# Fitting a nanobody to the helical face of an XRE family regulator

A helical surface that mixes oily side chains with charged ones poses a double problem: a binder must cover the hydrocarbon without stranding polar groups away from water. The target here, an XRE family transcriptional regulator from Bacillota (possibly one domain of it), presented such a surface to a nanobody.

Target sequence: MIKTKNISEMLTSLIEEYRFNKNTLSKYLEITEETIDGVVMGNVECLLDDPALRLKILSKAGFLYFGAIEDKDRQLSGFLEVLVSYHGISKLTIAKMAGVEENDIDRLLVNPPEKIEIEVKYKIAVTVMELRFWLKDCESPI

Starting nanobody: QVQLQESGGGLVQAGGSLRLSCAASGSTFSTFYMGWYRQAPGKQREFVAISLRGATVYAGSVKGRFTISRDNAKNTVYLQMNSLEPEDTAVYYCNVYLYGIDYWGQGTQVTVSA

A model of the two together, with the target as the first chain:
């Protein structure tokens, strides 16, 4: 049986456990800090009659919350795969930019990701972060 | 590399039911966000039902009539559509959001006759 975190629990964790600033969350979620405080206290009435708003808040809070708790090797593999499969950046390019071997990229792309030396994984992870940041506006519309 | 395969569309009389399926293939991965959108002729694509990890959200027009479910072991999402109305006529698209990218299926036609 899988326990489901509700929106109140997710926002509470983001603020109290992961120490997000409420002003930052307010801007990200496009709701007021007062609304955040209400939702944390269990006041979700404004969301019940607006499914699109509920979807937006659940999705965006979920991206942060589940991103924090997801296995980091799986996250790295997923972001790496987007670069290769969606943005079309070759494994060779990524390896050269990271200063690693192309086979190290292959090892991270198998499921589940293989264990590799932490120094090599670090170089790849920084490279993935940089490439995702700089290429974010070059995404395919498909 | 992510590929989505919809099935289950078709022609049905008002009041009838259909069950849509969408299997995600390609790299195996845990998905946070899977669901269904639809686009009627001359309208913009709109969400129908979305399964987030442990939560569901329905468009108001389908709440109570449609039920989304998922089988994580098969990376498959289902949409059970009951009490269908002519206004439900649309192309239904499977959607997965993963690591910043929206992936879409090719769509399956649902036609509800009066």
């Amino acid at each position: 049986m899988i326990k489901t975190k509700n929106i109140s629990e997710m926002l509470t964790s983001l603020i109290e456990e992961y120490r997000f600033n409420k002003n930052t969350l307010s801007k990200y979620l496009e709701i007021t800090e007062e609304t955040i405080d209400g939702v944390v206290m269990g006041n979700v009435e404004c969301l019940l009659d607006d499914p699109a708003l509920r979807l937006k808040i659940l999705s965006k809070a979920g991206f942060l919350y589940f991103g924090a708790i997801e296995d980091k090797d799986r996250q790295l593999s997923g972001f790496l795969e987007v670069l290769v499969s969606y943005h079309g950046i070759s494994k060779l390019t990524i390896a050269k930019m990271a200063g690693v071997e192309e086979n190290d990229i292959d090892r991270l792309l198998v499921n589940p990701p293989e264990k590799i030396e932490i120094e090599v994984k670090y170089k790849i992870a920084v490279t993935v972060m940089e490439l995702r940041f700089w290429l974010k506006d070059c995404e395919s519309p498909i | 590399q992510v590929q989505l395969q919809e099935s289950g569309g078709g022609l049905v009389q008002a009041g009838g039911s259909l069950r849509l399926s969408c299997a995600a293939s390609g790299s195996t991965f845990s998905t946070f966000y899977m669901g269904w959108y639809r686009q009627a002729p001359g309208k913009q694509r709109e969400f129908v039902a979305i399964s987030l990890r442990g939560a569901t959200v329905y468009a108001g027009s389908v709440k109570g009539r449609f039920t989304i479910s998922r089988d994580n072991a098969k990376n498959t999402v289902y949409l059970q559509m009951n009490s269908l109305e002519p206004e439900d006529t649309a192309v239904y698209y499977c959607n997965v959001y993963l690591y910043g990218i929206d992936y879409w299926g090719q769509g399956t036609q649902v036609t509800v006759s009066a």

All structures and changes in binding described here were predicted by computation, and none was observed in an experiment. Residues are numbered sequentially along each chain, without an antibody scheme.

At the start, the nanobody's CDR2 loop and nearby framework lay along target residues P51 to F66, CDR1 reached F63, E81 and N111, and CDR3 met F63 and the helix bearing G78, V82 and Y86. Each design was made from the best so far, the incumbent, and compared with it.

## The three loops against the helices

The first design was L52A+G100L. In CDR2, L52 had rested against target L58 and S59, while G100 in CDR3 only grazed target R132. It ranked far worse than the start and was dropped. No reliable complex emerged, so lost coverage at 52 could not be told apart from crowding or backbone strain at 100.

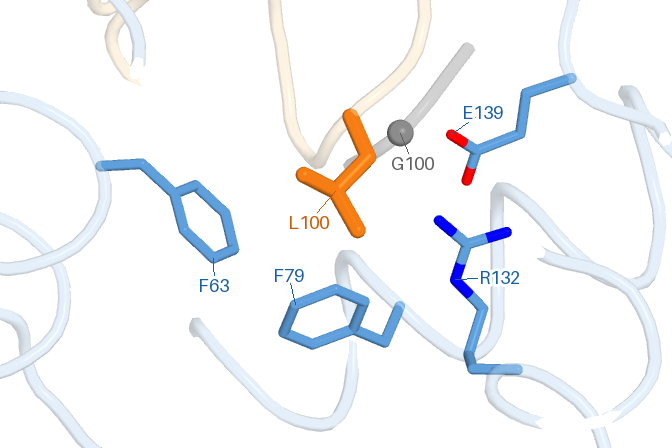
G100L near target F63, F79, R132 and E139, with the old side chain gray, the new one orange and target residues blue. Throughout, dashed lines are the polar contacts of just the one model drawn; the discussion ignores those that don't recur across predictions.

Y33F+V57S changed a CDR1 tyrosine that touched target S59 and a CDR2 valine that touched target L55. The pair ranked worse, leaving the start in place. F33 reached target S59, G62 and F63, but binder F32 lost the latter two, and S57 only skimmed target R54 and L58. Giving up nonpolar cover of L55 may have been the cost, though neither edit was isolated.

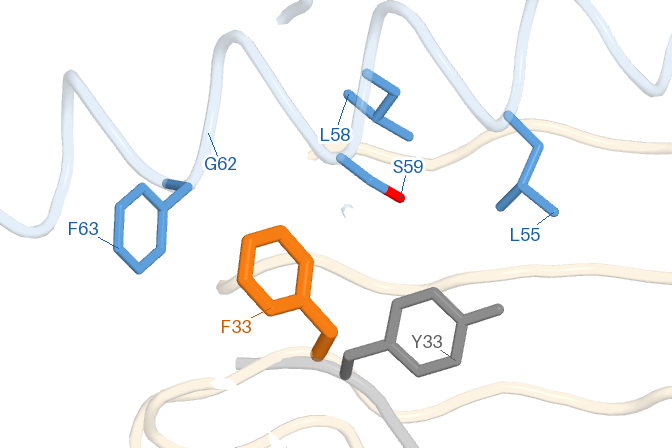
Y33F beside target S59, G62 and F63.

F29H replaced a CDR1 phenylalanine that had no steady partner on the target. This design ranked better and became the incumbent. H29 settled against target S77 and G78, hydrogen bonding to S77 and the G78 backbone, and binder Y103 gained contact with target Y86. A smaller, polar side chain probably suited this polar patch better than a phenyl ring.

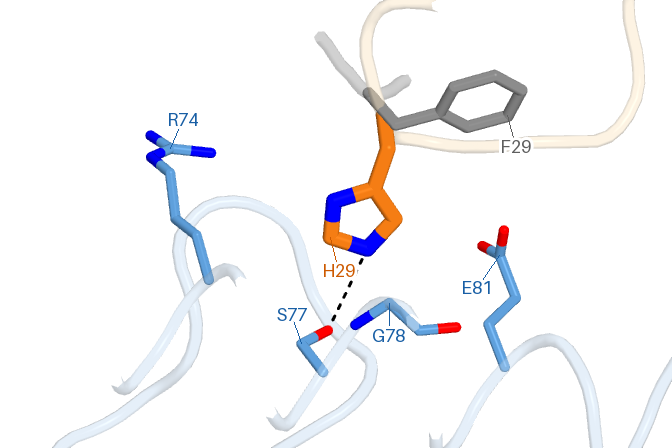
F29H with target R74, S77, G78 and E81.

## CDR3 and the surface around target G78

Next came Y99R+D102E, both in CDR3. Y99 had lain against target E70, Q75, G78 and F79, with a hydrogen bond to E70 and another from its backbone to R132; D102 had no lasting contact. The result ranked worse and was discarded. R99 formed a salt bridge with target E70 and touched G78, F79 and V82, while E102 found no partner. The charge pair may have been a poor substitute for a flat ring lying over glycine, which leaves a helix's backbone exposed.

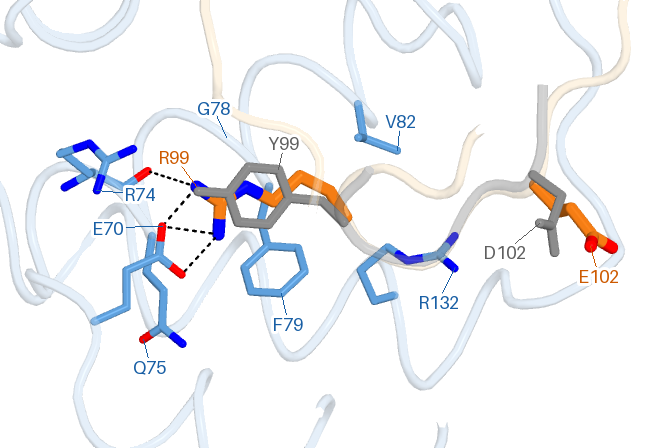
Y99R+D102E with target E70, G78, F79, V82 and R132.

G54A+Y99D altered the same tyrosine along with a CDR2 glycine that brushed target T4. It ranked far worse than the incumbent, and neither edit was kept. There was no dependable structure to inspect. Aspartate would remove the ring and put negative charge near target E70, while alanine might have restricted the CDR2 turn.

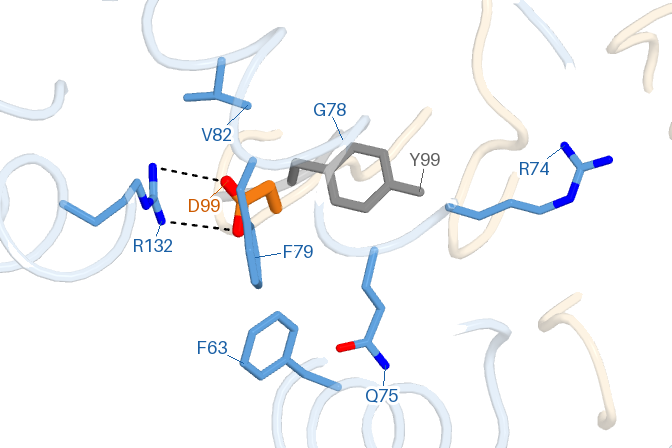
Y99D near target Q75, G78, F79 and R132.

In L52I+Y99T, the edits fell on the leucine touching target L58 and S59 and again on the tyrosine over G78 and F79. This too ranked worse, so the incumbent stayed. I52 preserved the leucine's contacts, whereas T99 retained only G78. The shrunken footprint at 99 was the likelier cause, and a new salt bridge from binder R53 to target E70 evidently did not compensate.

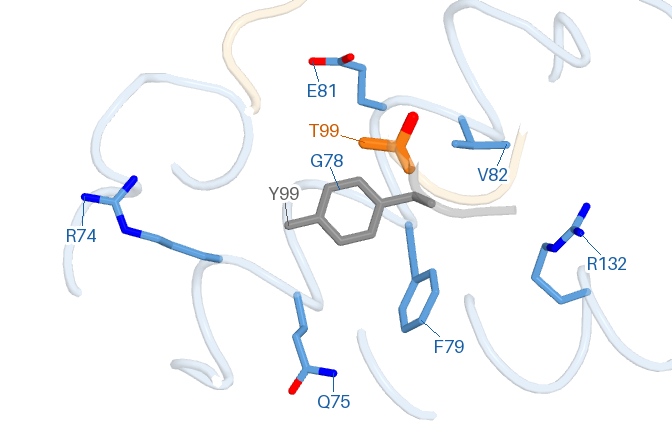
Y99T alongside target Q75, G78, F79 and V82.

V57L+Y99V lengthened the valine that now touched target P51 and L55 and shortened the tyrosine bonded to target E70. The design ranked far worse and was set aside. It could not be placed on the target with confidence. Hydrophobicity alone may not have sufficed at 99, although leucine at 57 could also have contributed.

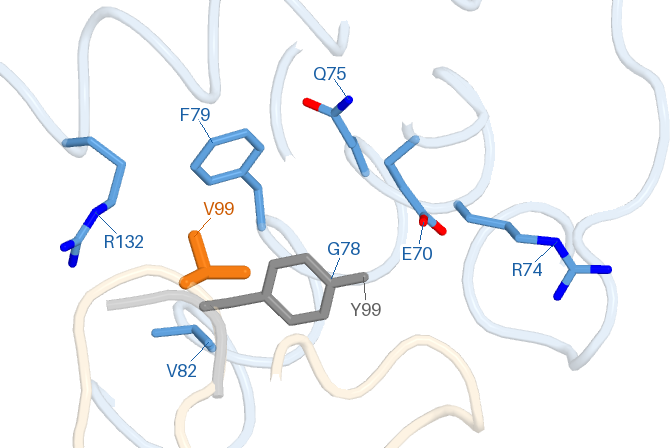
Y99V amid target E70, Q75, G78 and F79.

## The aromatic patches at target F66 and Y86

F32S+I101W involved both patches: F32 in CDR1 had covered target G62, F63 and F66, and I101 in CDR3 had met V82, Y86 and E139. Against the incumbent it ranked far worse and went no further. Without a credible bound structure, the reason stayed uncertain. Serine may have uncovered the target's rings, tryptophan may have been too bulky, or both.

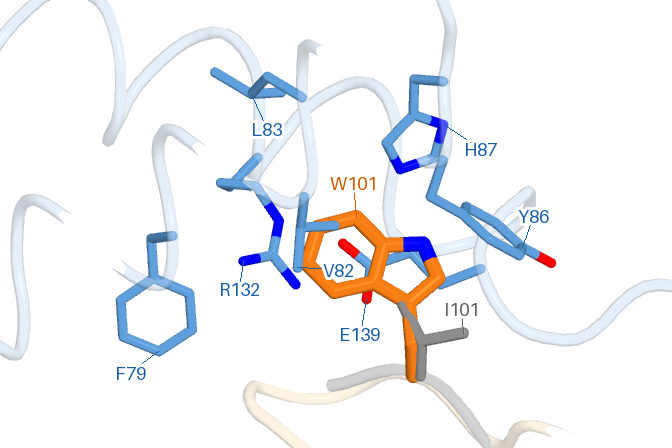
I101W, laid onto the earlier design's pose, with target V82, Y86, H87 and E139.

R53F+A55E lay within CDR2. R53 had touched target F66 and bonded through its backbone to T4, while A55 made only glancing contact with T4 and L58. The pair ranked better and joined F29H in the incumbent. F53 nestled among target M10, G62, F63 and F66, as binder F32 gave up G62 and F63. E55 leaned on target L58, and binder Y97 gained target S140 and I142. A phenyl ring plausibly suited the methionine and aromatic rings better than arginine had, but the credit could not be divided between the edits.

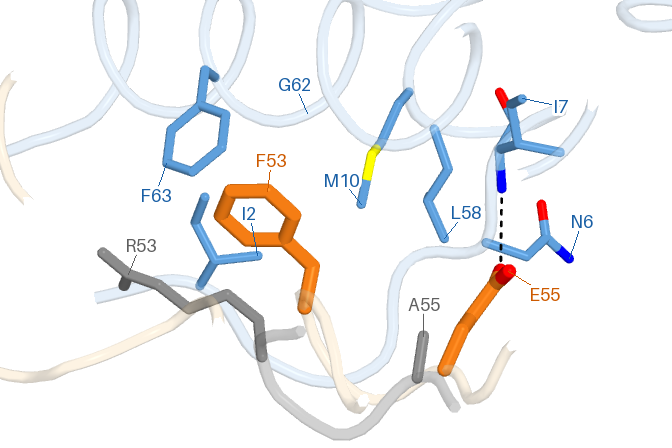
R53F+A55E with target M10, L58, G62 and F63.

I101A trimmed the isoleucine lying against target V82, Y86 and E139. It ranked about the same and was not adopted. A101 still reached V82 and Y86, and the backbone of binder D102 exchanged a hydrogen bond to target S140 for one to Y86. The loop seemed able to adjust, making bulk at 101 dispensable.

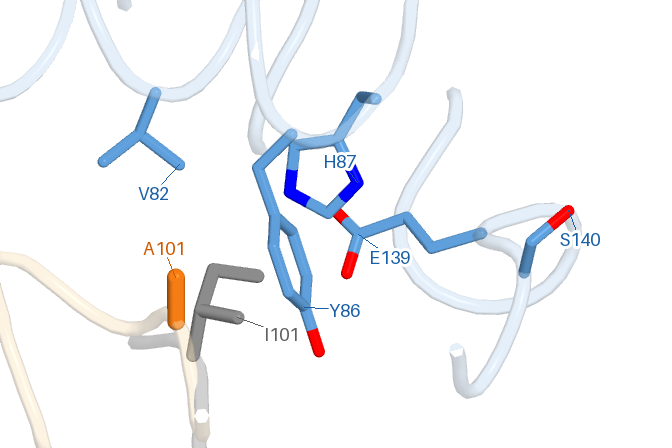
I101A beside target V82, Y86 and E139.

Y103L replaced a CDR3 tyrosine whose partner was target Y86. The design ranked worse, and the tyrosine was retained. L103 made no stable contact, suggesting that leucine lacked the reach or flat face needed to engage Y86. Distant contacts also slipped, including that of binder F47 with target P51.

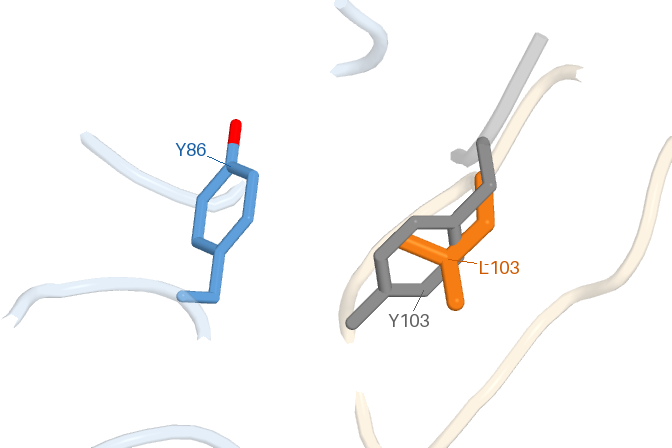
Y103L next to target Y86.

## The CDR1 rim and the ridge at target L55 and L58

H29N exchanged the histidine that sat against target S77 and G78 and bonded to the G78 backbone. The ranking was essentially unchanged, and histidine stayed. N29 only brushed target E70, R74 and G78. Histidine's particular contacts therefore did not readily explain the earlier gain, which may have owed more to replacing phenylalanine with something smaller and polar.

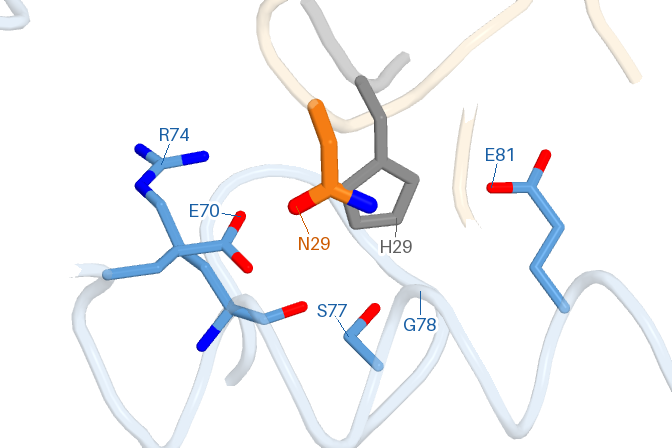
H29N with target E70, R74, S77 and G78.

L52V+D102N shortened the leucine on target L58 and S59 and neutralized an aspartate that by now touched target S140 and bonded to it through its backbone. This design ranked better, and both edits were carried forward. V52 kept only L58, and N102 hovered at the edge of target S140 and P141, so the local contacts did not explain the gain. Removing a charge near target E139 might have helped, as might a resettling of CDR1, where H29 gained a hydrogen bond to target E81 and S30 met target I2.

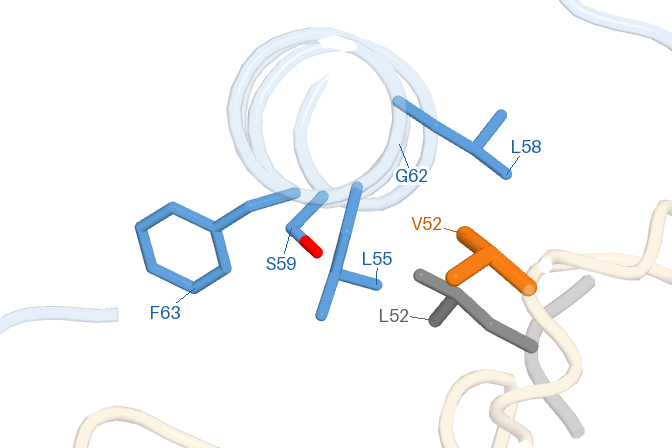
L52V facing target L55, L58 and S59.

T31Y+Y58W enlarged two peripheral residues: T31 in CDR1 had grazed target I2, and Y58 in CDR2 had grazed P51. It ranked about level with the incumbent, which was retained. Each new ring made the same faint contact, so the added bulk probably remained mostly in solvent.

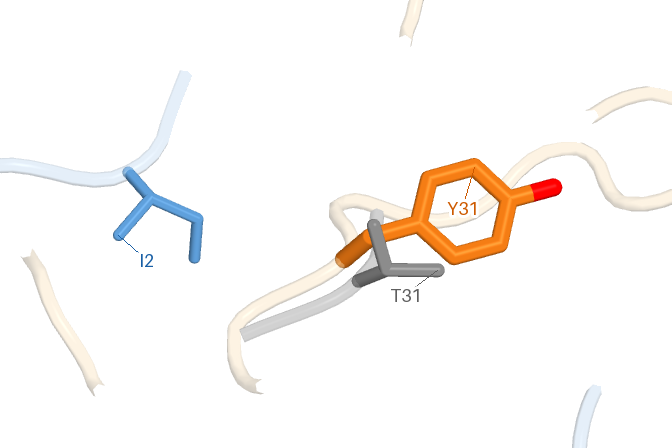
T31Y near target I2.

V57F put a ring in place of the valine seated against target P51, R54 and L55. It ranked worse and was not kept. F57 held R54 and L55 but traded P51 for L58, and the recently gained contacts of binder H29 and S30 disappeared. The larger side chain may have nudged the whole nanobody out of position.

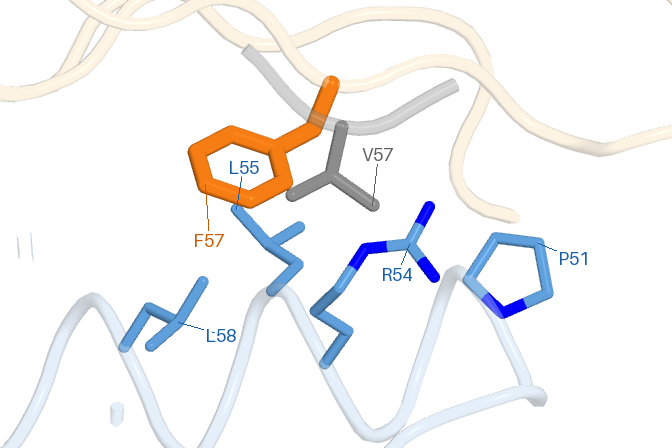
V57F against target P51, R54, L55 and L58.

## The whole interface

The best design carried F29H+L52V+R53F+A55E+D102N. It ranked far better than the start, with a confidently predicted interface.

Final nanobody: QVQLQESGGGLVQAGGSLRLSCAASGSTHSTFYMGWYRQAPGKQREFVAISVFGETVYAGSVKGRFTISRDNAKNTVYLQMNSLEPEDTAVYYCNVYLYGINYWGQGTQVTVSA

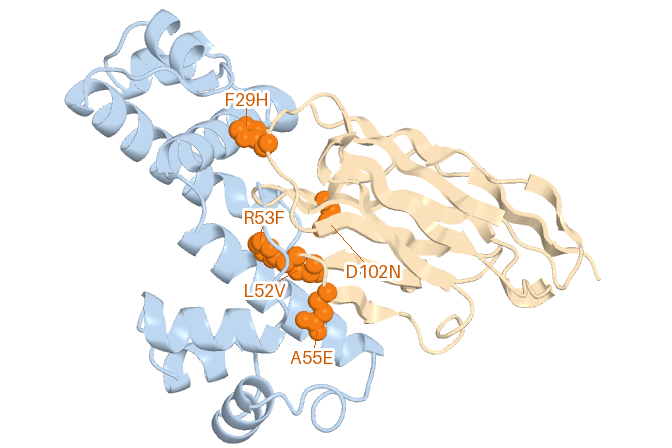
The final complex, with the target pale blue, the binder pale orange and side chains that differ from the start as orange spheres.

The predictions favored aromatic cover for the target's helices. Binder F32 and F53 shared the patch around target G62 and F66, with F53 extending to M10, Y65 and I69, and Y97 met F63. Binder Y99 covered target G78 and F79 while bonding to E70. Every design that replaced it ranked worse, though each also carried a second edit. Tyrosine was preferred to leucine at 103 as well, even though its contact with target Y86 was absent from the final model.

Along the ridge from target P51 to L58, the favored arrangement was framework F47 beside compact hydrophobic residues at binder 50, 52 and 57. Polar residues suited the margins: histidine or asparagine at 29 and, as members of paired edits, N102 and E55, the latter ending up bonded to the backbone of target I7. Extra bulk at 31 and 58 brought no predicted benefit, and 101 could be small. The predictions argued against a large ring at 57 and, less certainly because those edits came in pairs, against removing the rings at 32 and 99, placing tryptophan at 101, or replacing the glycines at 54 and 100.